The surface this nanobody covers on its target, a peptidase M23 domain-containing protein from Longimonas, is made of several loops and an adjoining helix, with charged side chains scattered among prolines, glycines and aromatics. Nothing here has been tested at the bench: the structures and all effects on binding are computed.

Target sequence: MLRRTPDTLHPVIYFPEETPSPVVDLTETYDREQLRAMTWAIGRYNEVRTQAMYSTPQYDAARRVHMGIDIWAPAGTPVHACAKGVIADCAYHDEPGNYGGTVITRHDTLADAPLWILHGHLARQSAMQHTPGDAIDAGAIIGALGDAHENGGWVPHLHIQLAWHAPKQADYPGVVRLDERAAAVQRYPDPRWVLGPVY

Starting nanobody: QVQLQESGGGLVQAGGSLRLSCAASGSISSNNEMGWYRQAPGKQRELVAAIFDDGFAVYANSVKGRFTISRDNAANTVYLQMNSLKPEDTAVYYCNVANYRGPLGSTDYWGQGTQVTVSS

Backbone model:
């Protein structure tokens, strides 16, 4: 299934050496003030969350399952391609709560099938500099994290998500209903395959 | 807004077949899932089968091999072919459309439900 290329994968984000990278528990609560005070915290893949921000007000606080990994880091933090590949799509999703600046890369050498990687909540211009089809080298800067005005209104962070299928309109579901979890993990594998054991 | 019209339920003898259909009208997102869920009296609603617009489908273990989900994207219609029906398949079957947009999850639309009754 997933395998490493002959070359070492490049980090997507560089963590500071001295700073601990705590895993934040987002299963029951989301505290925007706490997250604004934190840097370099990690939100887990496959975490079941009940926070209202992941559901519309008219449909109550139904449980949602996170299909990516969040890396909470300052706006402007560079985001790198983990491997050689191509830009599959890019967009600016400007609705409140959406991905903001978004770059999706495709990699043909990380697995037995093509793998797509979504990098969300980027600064607008950094995401929109690309043309679909552009080649990228491992370690190339593909964007930078955006602040709230251009990242969908979130505390600055990276949402990184893997997929086994090509995107439509530079988008993937970032959370799914709990009753869809079994199907979703087959479509959106654990991003630790490209990030390493960040938790 | 998405409106759902289900049809095809009814009474059938064990071992028989039914085909459910559900036509969706309104604004369906480019990332969507259509599906069938069922609820028997006194039980929680459960997934029966779901299918994405690219044809990727999943099934509950209890129906795998007997039920087939399919969709016609031009007609925004999802179908559930139910073969080898058993009395335990008796339930109200609900059509669902999940419109996904980014990290916020989905806006979910549900049909009114159609009764399927499988007699011994």
């Amino acid at each position: 299934m997933l395998r490493r290329t002959p070359d070492t994968l490049h980090p997507v984000i560089y963590f500071p050496e001295e700073t601990p990278s705590p895993v934040v528990d987002l299963t029951e609560t989301y505290d925007r003030e706490q997250l604004r005070a934190m840097t370099w915290a990690i939100g887990r893949y496959n975490e079941v969350r009940t926070q209202a921000m992941y559901s519309t007000p008219q449909y109550d606080a139904a449980r949602r399952v996170h299909m990516g990994i969040d890396i909470w880091a300052p706006a402007g933090t560079p985001v790198h391609a983990c491997a050689k590949g191509v830009i599959a799509d890019c967009a600016y999703h400007d609705e409140p709560g959406n991905y903001g600046g978004t770059v999706i890369t495709r990699h043909d050498t990380l697995a037995d099938a093509p793998l797509w990687i979504l990098h969300g909540h980027l600064a607008r211009q950094s995401a929109m500099q690309h043309t679909p089809g552009d080649a990228i080298d491992a370690g190339a800067i593909i964007g930078a994290l955006g602040d709230a005005h251009e990242n969908g209104g979130w505390v600055p962070h990276l949402h990184i998500q893997l997929a086994w299928h090509a995107p439509k309109q530079a988008d993937y579901p970032g959370v799914v209903r709990l009753d869809e979890r079994a199907a979703a993990v087959q479509r959106y594998p654990d991003p630790r395959w490209v990030l390493g054991p960040v938790y | 807004q998405v409106q759902l019209q289900e049809s095809g339920g009814g009474l059938v003898q064990a071992g028989g077949s039914l085909r459910l259909s559900c036509a969706a009208s309104g604004s369906i997102s480019s990332n969507n899932e259509m599906g069938w869920y069922r609820q028997a009296p006194g039980k929680q609603r459960e997934l029966v089968a779901a299918i994405f617009d690219d044809g990727f489908a999943v099934y509950a273990n209890s129906v795998k091999g007997r039920f087939t989900i399919s969709r016609d994207n031009a007609a925004n219609t999802v179908y559930l072919q139910m073969n080898s029906l058993k009395p335990e398949d008796t339930a109200v079957y609900y059509c669902n459309v999940a419109n996904y947009r980014g990290p916020l999850g989905s806006t979910d639309y549900w049909g009114q439900g159609t009764q399927v009754t499988v007699s011994s």

Numbering runs sequentially along each chain and follows no antibody scheme. Replacements are always in the binder, and each variant is built on and compared with the working design, the best one so far.

A98D+G102E puts two acids into CDR3, where A98 only grazes target R177 and E180, and the G102 backbone hydrogen-bonds to target D171 and G174. The pair is predicted to be deleterious. D98 forms salt bridges with target R63 and R177 but sits against the like charge of target E180. E102 holds no lasting contact, and binder P103 leaves target Y99. Either the repulsion or the lost backbone bonds could outweigh the new bridges.

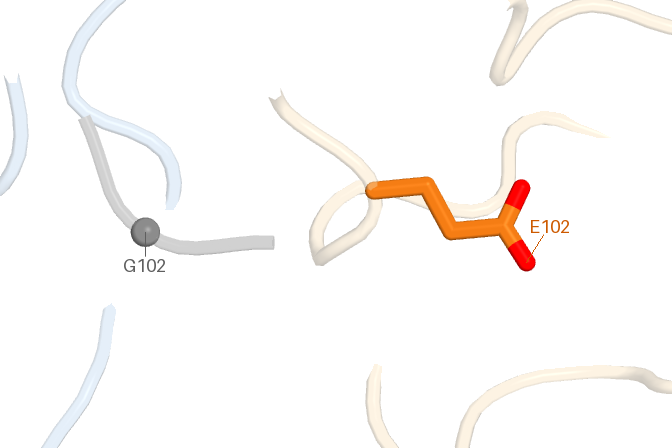
G102E, with the old binder laid onto the new pose and no target residue near enough to draw; close-ups show the old side chain in gray, the new in orange and target residues in blue. The close-ups each come from a single predicted structure, whose polar contacts are dashed; some don't hold up in repeat predictions, and the text doesn't count them.

In N31K+F52A, the CDR1 residue replaced donates a hydrogen bond to the backbone of target D171, and the CDR2 residue rests against target R187. The prediction is strongly deleterious. The binder cannot be placed reliably, so new contacts are unknown. A lysine near target K168 and the loss of a large side chain beside R187 are both possible causes.

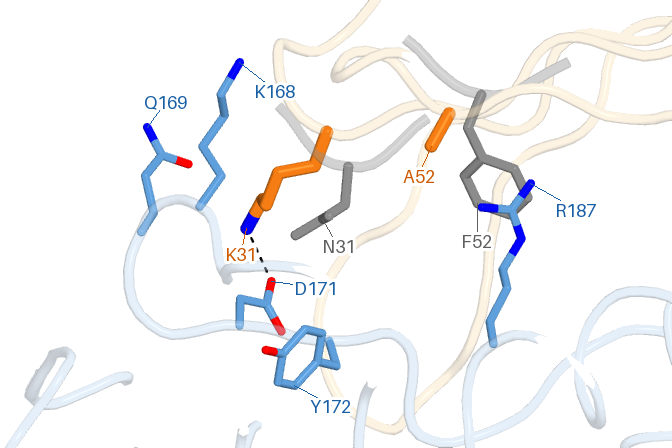
N31K+F52A, with target K168, Q169, D171, Y172 and R187.

S30N+A98Q enlarges two small residues. S30, in CDR1, lies against target K168 and hydrogen-bonds to Q169, while A98 is at the fringe of target R177 and E180. This variant is predicted to be deleterious, and its pose is too uncertain to interpret. One or both sites may lack room for a larger side chain.

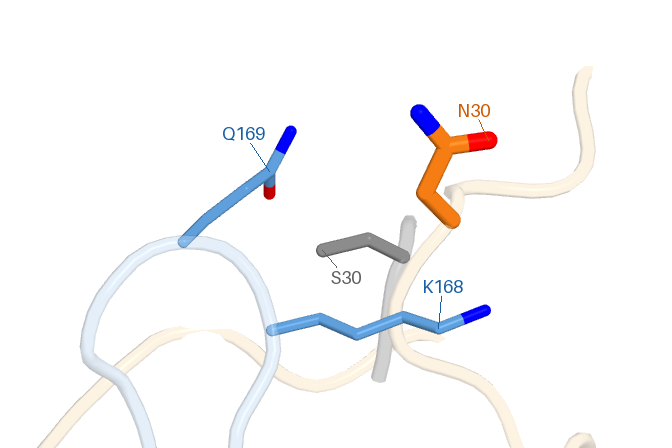
S30N, with target K168 and Q169.

P103A+T107V alters CDR3, where P103 sits on target N98 and Y99, and T107 on target Y59. A large benefit is predicted, and the pair becomes part of the working design. A103 keeps both of the proline's contacts and adds a backbone hydrogen bond to N98, while V107 has no stable partner. Elsewhere, target R187 trades binder D54 for E33 as its salt-bridge partner. Removing proline frees a backbone NH and loosens the loop, which plausibly improves the fit, though this variant cannot separate the two replacements.

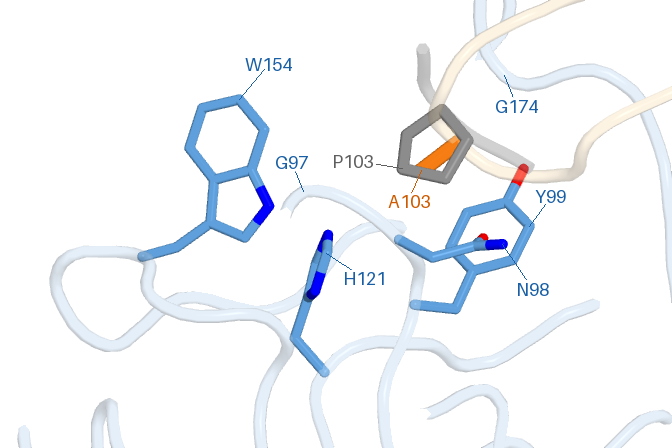
P103A, with target G97, N98, Y99, H121, W154 and G174.

I51F enlarges a CDR2 residue that only brushes target R187. It is predicted to be neutral and is not kept. F51 makes no persistent contact, and the R187 salt bridge returns from binder E33 to D54. The side chain probably contributes little to the interface.

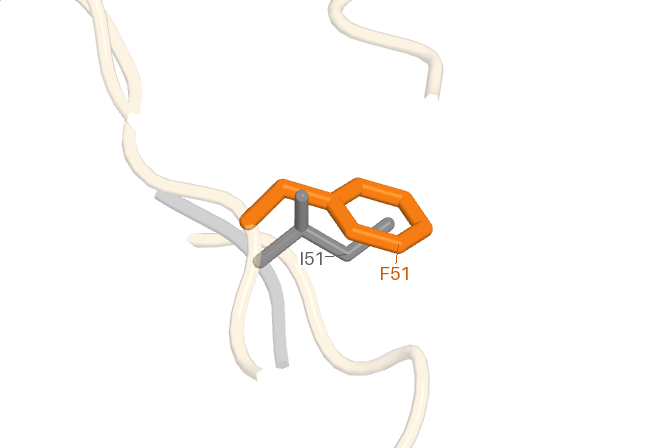
I51F, with no target residue near enough to draw.

V58A+G102W trims a CDR2 valine that touches target A183 and R187, and replaces the glycine bonded to target D171 and G174. Together they are predicted to be strongly deleterious. A58 reaches only A183. W102 lies against target Y59, G97 and N98 without the glycine's backbone bonds, the binder settles in a different position, and its R101 loses a salt bridge to target E95. The bulky ring may displace CDR3, and the shorter side chain at 58 may add to the cost.

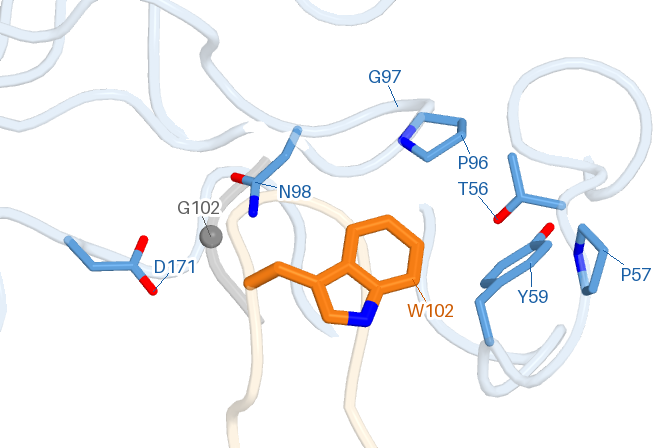
G102W, with target T56, P57, Y59, P96, G97, N98 and D171.

E33S removes a CDR1 acid that pairs with target R187 but also lies near target E180. The replacement is predicted to be beneficial and is carried forward. S33 has only a glancing contact with E180, binder D54 takes up the bridge to R187, and binder F52 and F56 gain contacts with target A183 and Q186, respectively. Relief of repulsion between two acids is the likely reason, at little cost because R187 finds another partner.

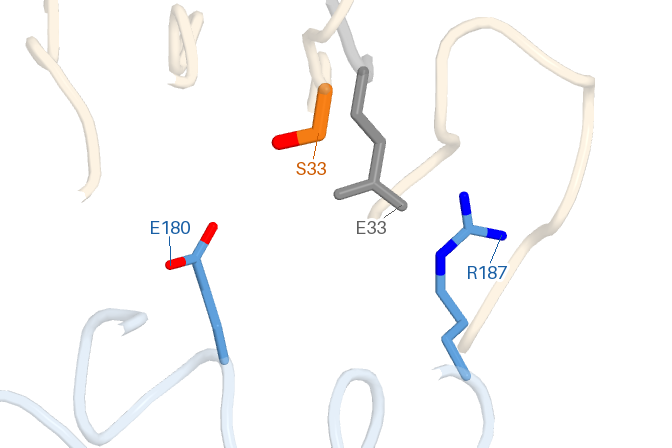
E33S, with target E180 and R187.

A103T+S106V adds two β-branched residues to CDR3. A103 is bonded to target N98 and touches Y99, whereas S106 skims target R64 and R177. The expected effect is deleterious. T103 keeps the N98 bond and adds one to the backbone of target G97, and V106 forms a backbone bond with target D60. These gains do not explain the result, although branching may restrict the shapes the loop can take.

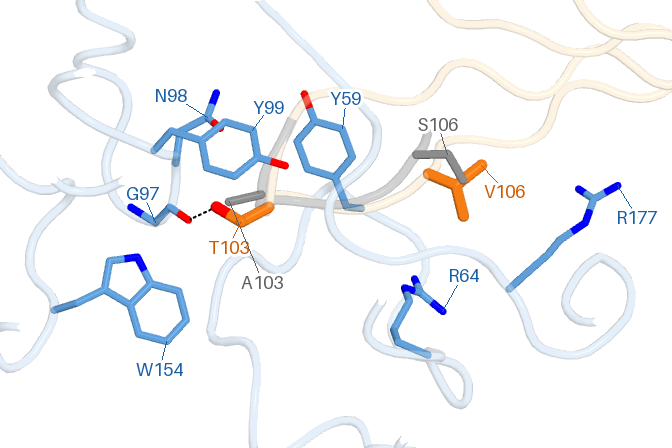
A103T+S106V, with target Y59, R64, G97, N98, Y99, W154 and R177.

F52L+V107T shrinks the side chain lying on target A183 and R187, and restores threonine where V107 has no regular contact. The combination is predicted to be neutral, so the working design stands. L52 keeps R187 but not A183, and T107 finds no partner either. Leucine appears to be an adequate substitute for the ring.

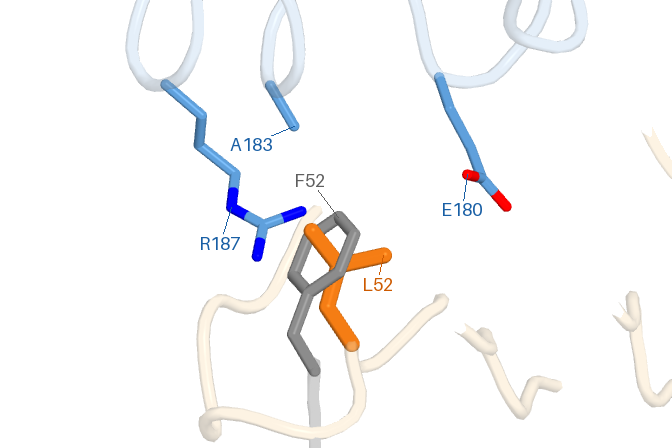
F52L, with target E180, A183 and R187.

S33A+V107P changes a serine that just reaches target E180 and the same unengaged CDR3 valine. This pair is predicted to be highly deleterious. A33 still grazes E180, P107 grazes target Q58, and binder D108 stops lying against target R177. Such small contact changes explain little. Proline may distort CDR3, or the serine hydroxyl may matter in this polar patch.

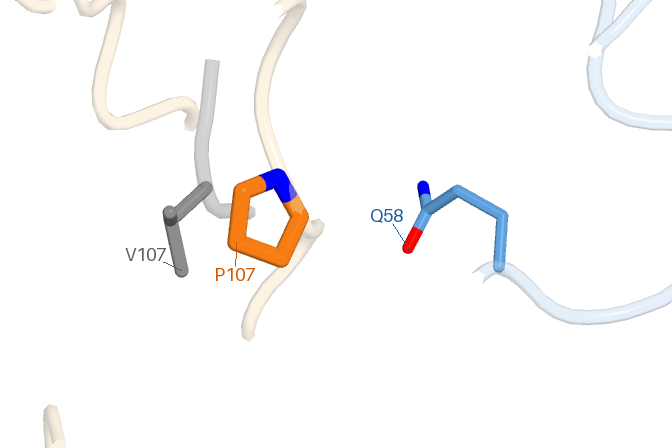
V107P, with target Q58.

F56P+G102D replaces a CDR2 ring resting on target Q186 and R187, along with the glycine that bonds to target D171 and G174. The prediction is neutral, and neither is adopted. P56 touches target A183, Q186 and R187. D102 contacts target N98 and gives up the D171 bond but, unlike E102 and W102, retains the one to G174. Position 102 may therefore accept a side chain if that backbone pairing survives.

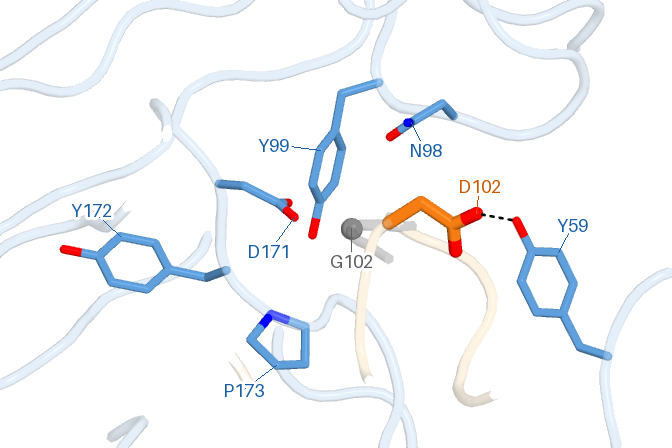
G102D, with target Y59, N98, Y99, D171, Y172 and P173.

F56R+R101W changes the same CDR2 ring and the CDR3 arginine paired with target E95. These replacements are predicted to be neutral overall and are left out. R56 still lies along target Q186 and R187, while W101 trades the salt bridge for contact with target Y59. The bridge seems replaceable, and position 56 tolerant of very different side chains, unless the two effects cancel.

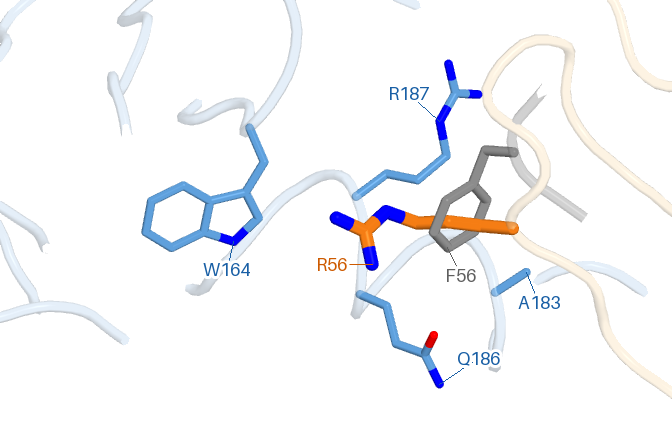
F56R, with target W164, A183, Q186 and R187.

F52L is next made alone, again removing the ring that touches target A183 and R187. It too is predicted to be neutral and is not kept. L52 holds on to R187 only. Since adding V107T to it gives the same outcome, valine and threonine look interchangeable at 107, which suggests that P103A supplied most of the earlier gain.

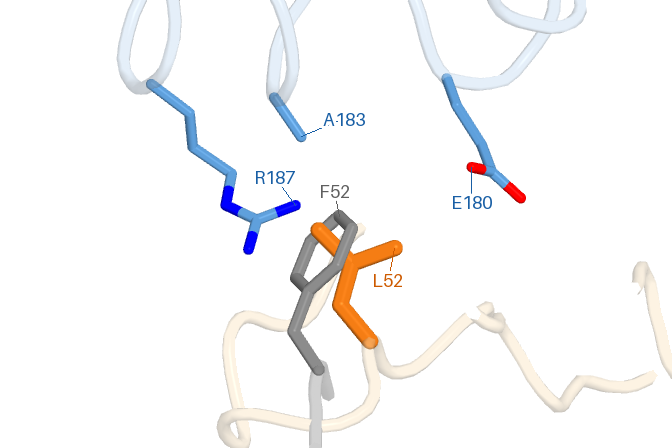
F52L, with target E180, A183 and R187.

F56L+S106V swaps the ring on target Q186 and R187 and the serine at the edge of target R64 and R177. A deleterious effect is predicted. L56 contacts target A183 and R187, and V106 presses against R64. Both variants containing V106 fare worse, whereas those with proline or arginine at 56 hold level. Suspicion thus falls on the valine, although it is never tested alone.

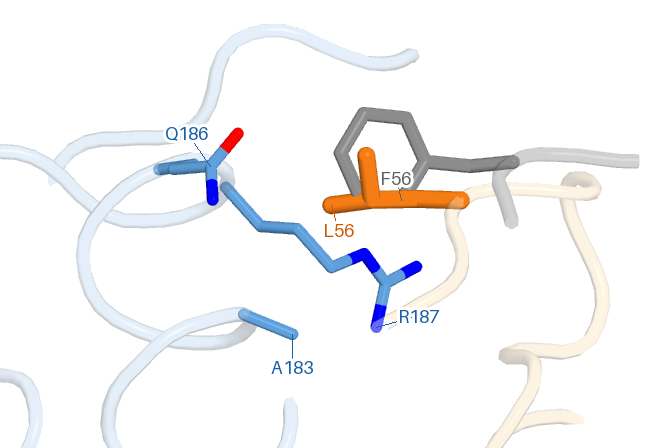
F56L, with target A183, Q186 and R187.

R101Y+L104F brings two aromatics into CDR3, where R101 pairs with target E95 and L104 lies over target E95, G97 and N98. The variant is predicted to be strongly deleterious. Y101 loses the bridge and merely brushes target D171. F104 keeps the leucine's contacts and extends to target T56 and Y59, while binder D108 comes near the like charge of target E180. Because the W101 variant tolerates losing the bridge, the cause may be a loop pushed aside by F104, or the failure of Y101 to find a substitute contact.

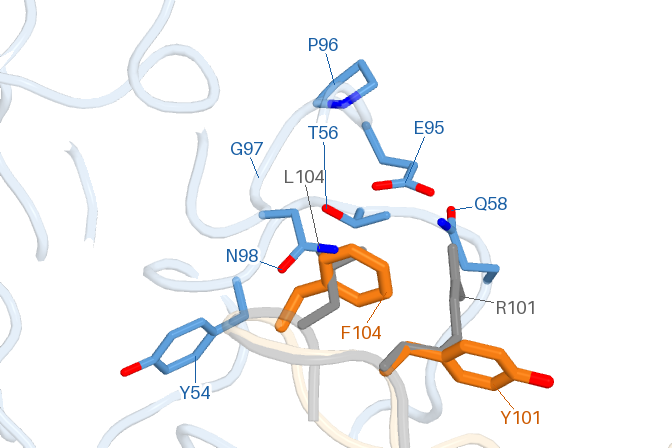
R101Y+L104F, with target Y54, T56, Q58, E95, P96, G97 and N98.

F52L+N99Q again replaces the ring on target A183 and R187, and also lengthens a CDR3 asparagine with no consistent target contact. The pair is predicted to be beneficial, and both enter the working design. L52 touches target H165 and R187. Binder S33 hydrogen-bonds to R187 as the D54 bridge is lost, and binder N31 engages target K168 and the D171 side chain. As F52L alone is neutral, the gain appears to need N99Q, by itself or with the leucine. Q99 has no steady partner, so it may act through the shape of the loop.

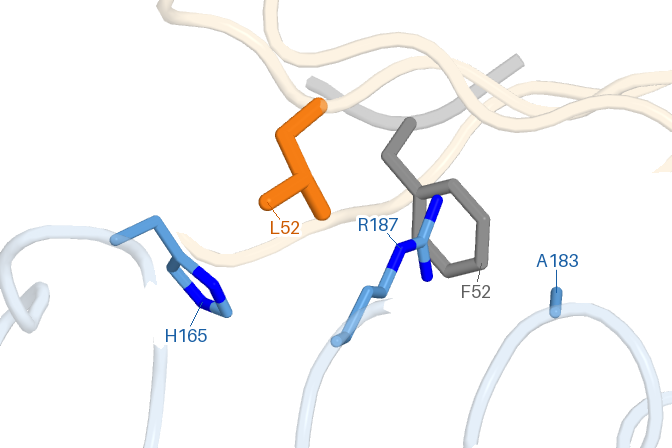
F52L, with target H165, A183 and R187.

Y100R+G105E adds two charges to CDR3. Y100 lies on target P173 and hydrogen-bonds to E180 and R187, while G105 passes close to target P173 and V175. The predicted effect is strongly deleterious. R100 keeps P173 and forms a salt bridge with E180, but R187 loses its bonds to both this position and binder S33. E105 gains no partner. Arginine probably suits the E180–R187 pair less well than a neutral hydroxyl does, and the loop may also need glycine at 105.

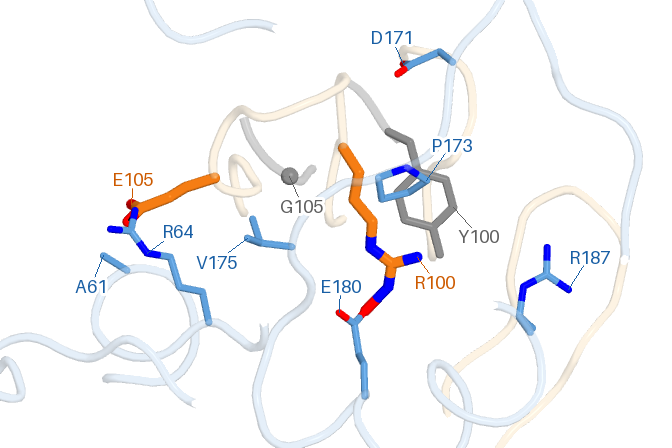
Y100R+G105E, with target A61, R64, D171, P173, V175, E180 and R187.

The best design overall carries E33S+F52L+N99Q+P103A+T107V. It is predicted to be a large improvement on the start, and its interface is modelled with confidence.

Final nanobody: QVQLQESGGGLVQAGGSLRLSCAASGSISSNNSMGWYRQAPGKQRELVAAILDDGFAVYANSVKGRFTISRDNAANTVYLQMNSLKPEDTAVYYCNVAQYRGALGSVDYWGQGTQVTVSS

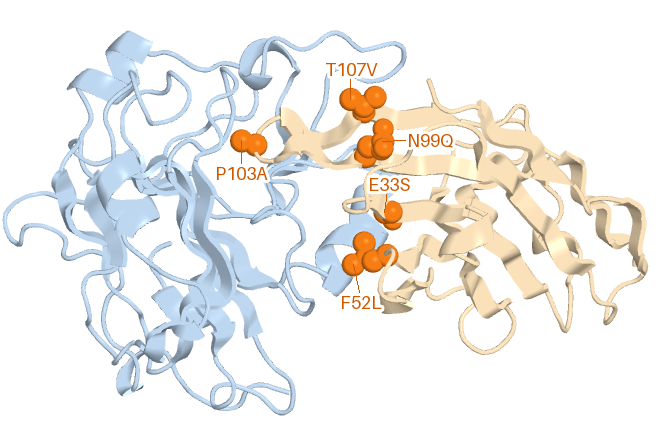
The final complex, with the target in pale blue, the binder in pale orange and side chains that differ from the start as orange spheres.

Against this target, the predictions favor a CDR3 that binds largely through its backbone. Binder G102 pairs with target D171 and G174, a small A103 bonds to target N98 and touches Y99, and L104 covers target E95, G97 and N98. Near the oppositely charged target E180 and R187, they favor neutral hydrogen-bonding side chains, namely binder S33 and Y100, with glutamine at 99 as apparent indirect support.

Nonpolar binder residues at 52, 56 and 58 cover the helix around target A183, Q186 and R187, with latitude at 52 and 56. Binder N31 bonds to target D171, and salt bridges join binder D53, R101, D108 and framework R45 to target K168, E95, R177 and D179, respectively. Of those bridges, only the one from R101 was probed directly.

The clearest thing to avoid is an acid at 33, beside target E180. On the weaker evidence of paired replacements, the predictions also disfavor larger residues at 98, glutamate or tryptophan at 102, arginine at 100, phenylalanine at 104, glutamate at 105, valine at 106, and proline at 103 or 107. Several of these add contacts yet fare worse, so preserving the fit of CDR3 appears to matter more than touching more of the target.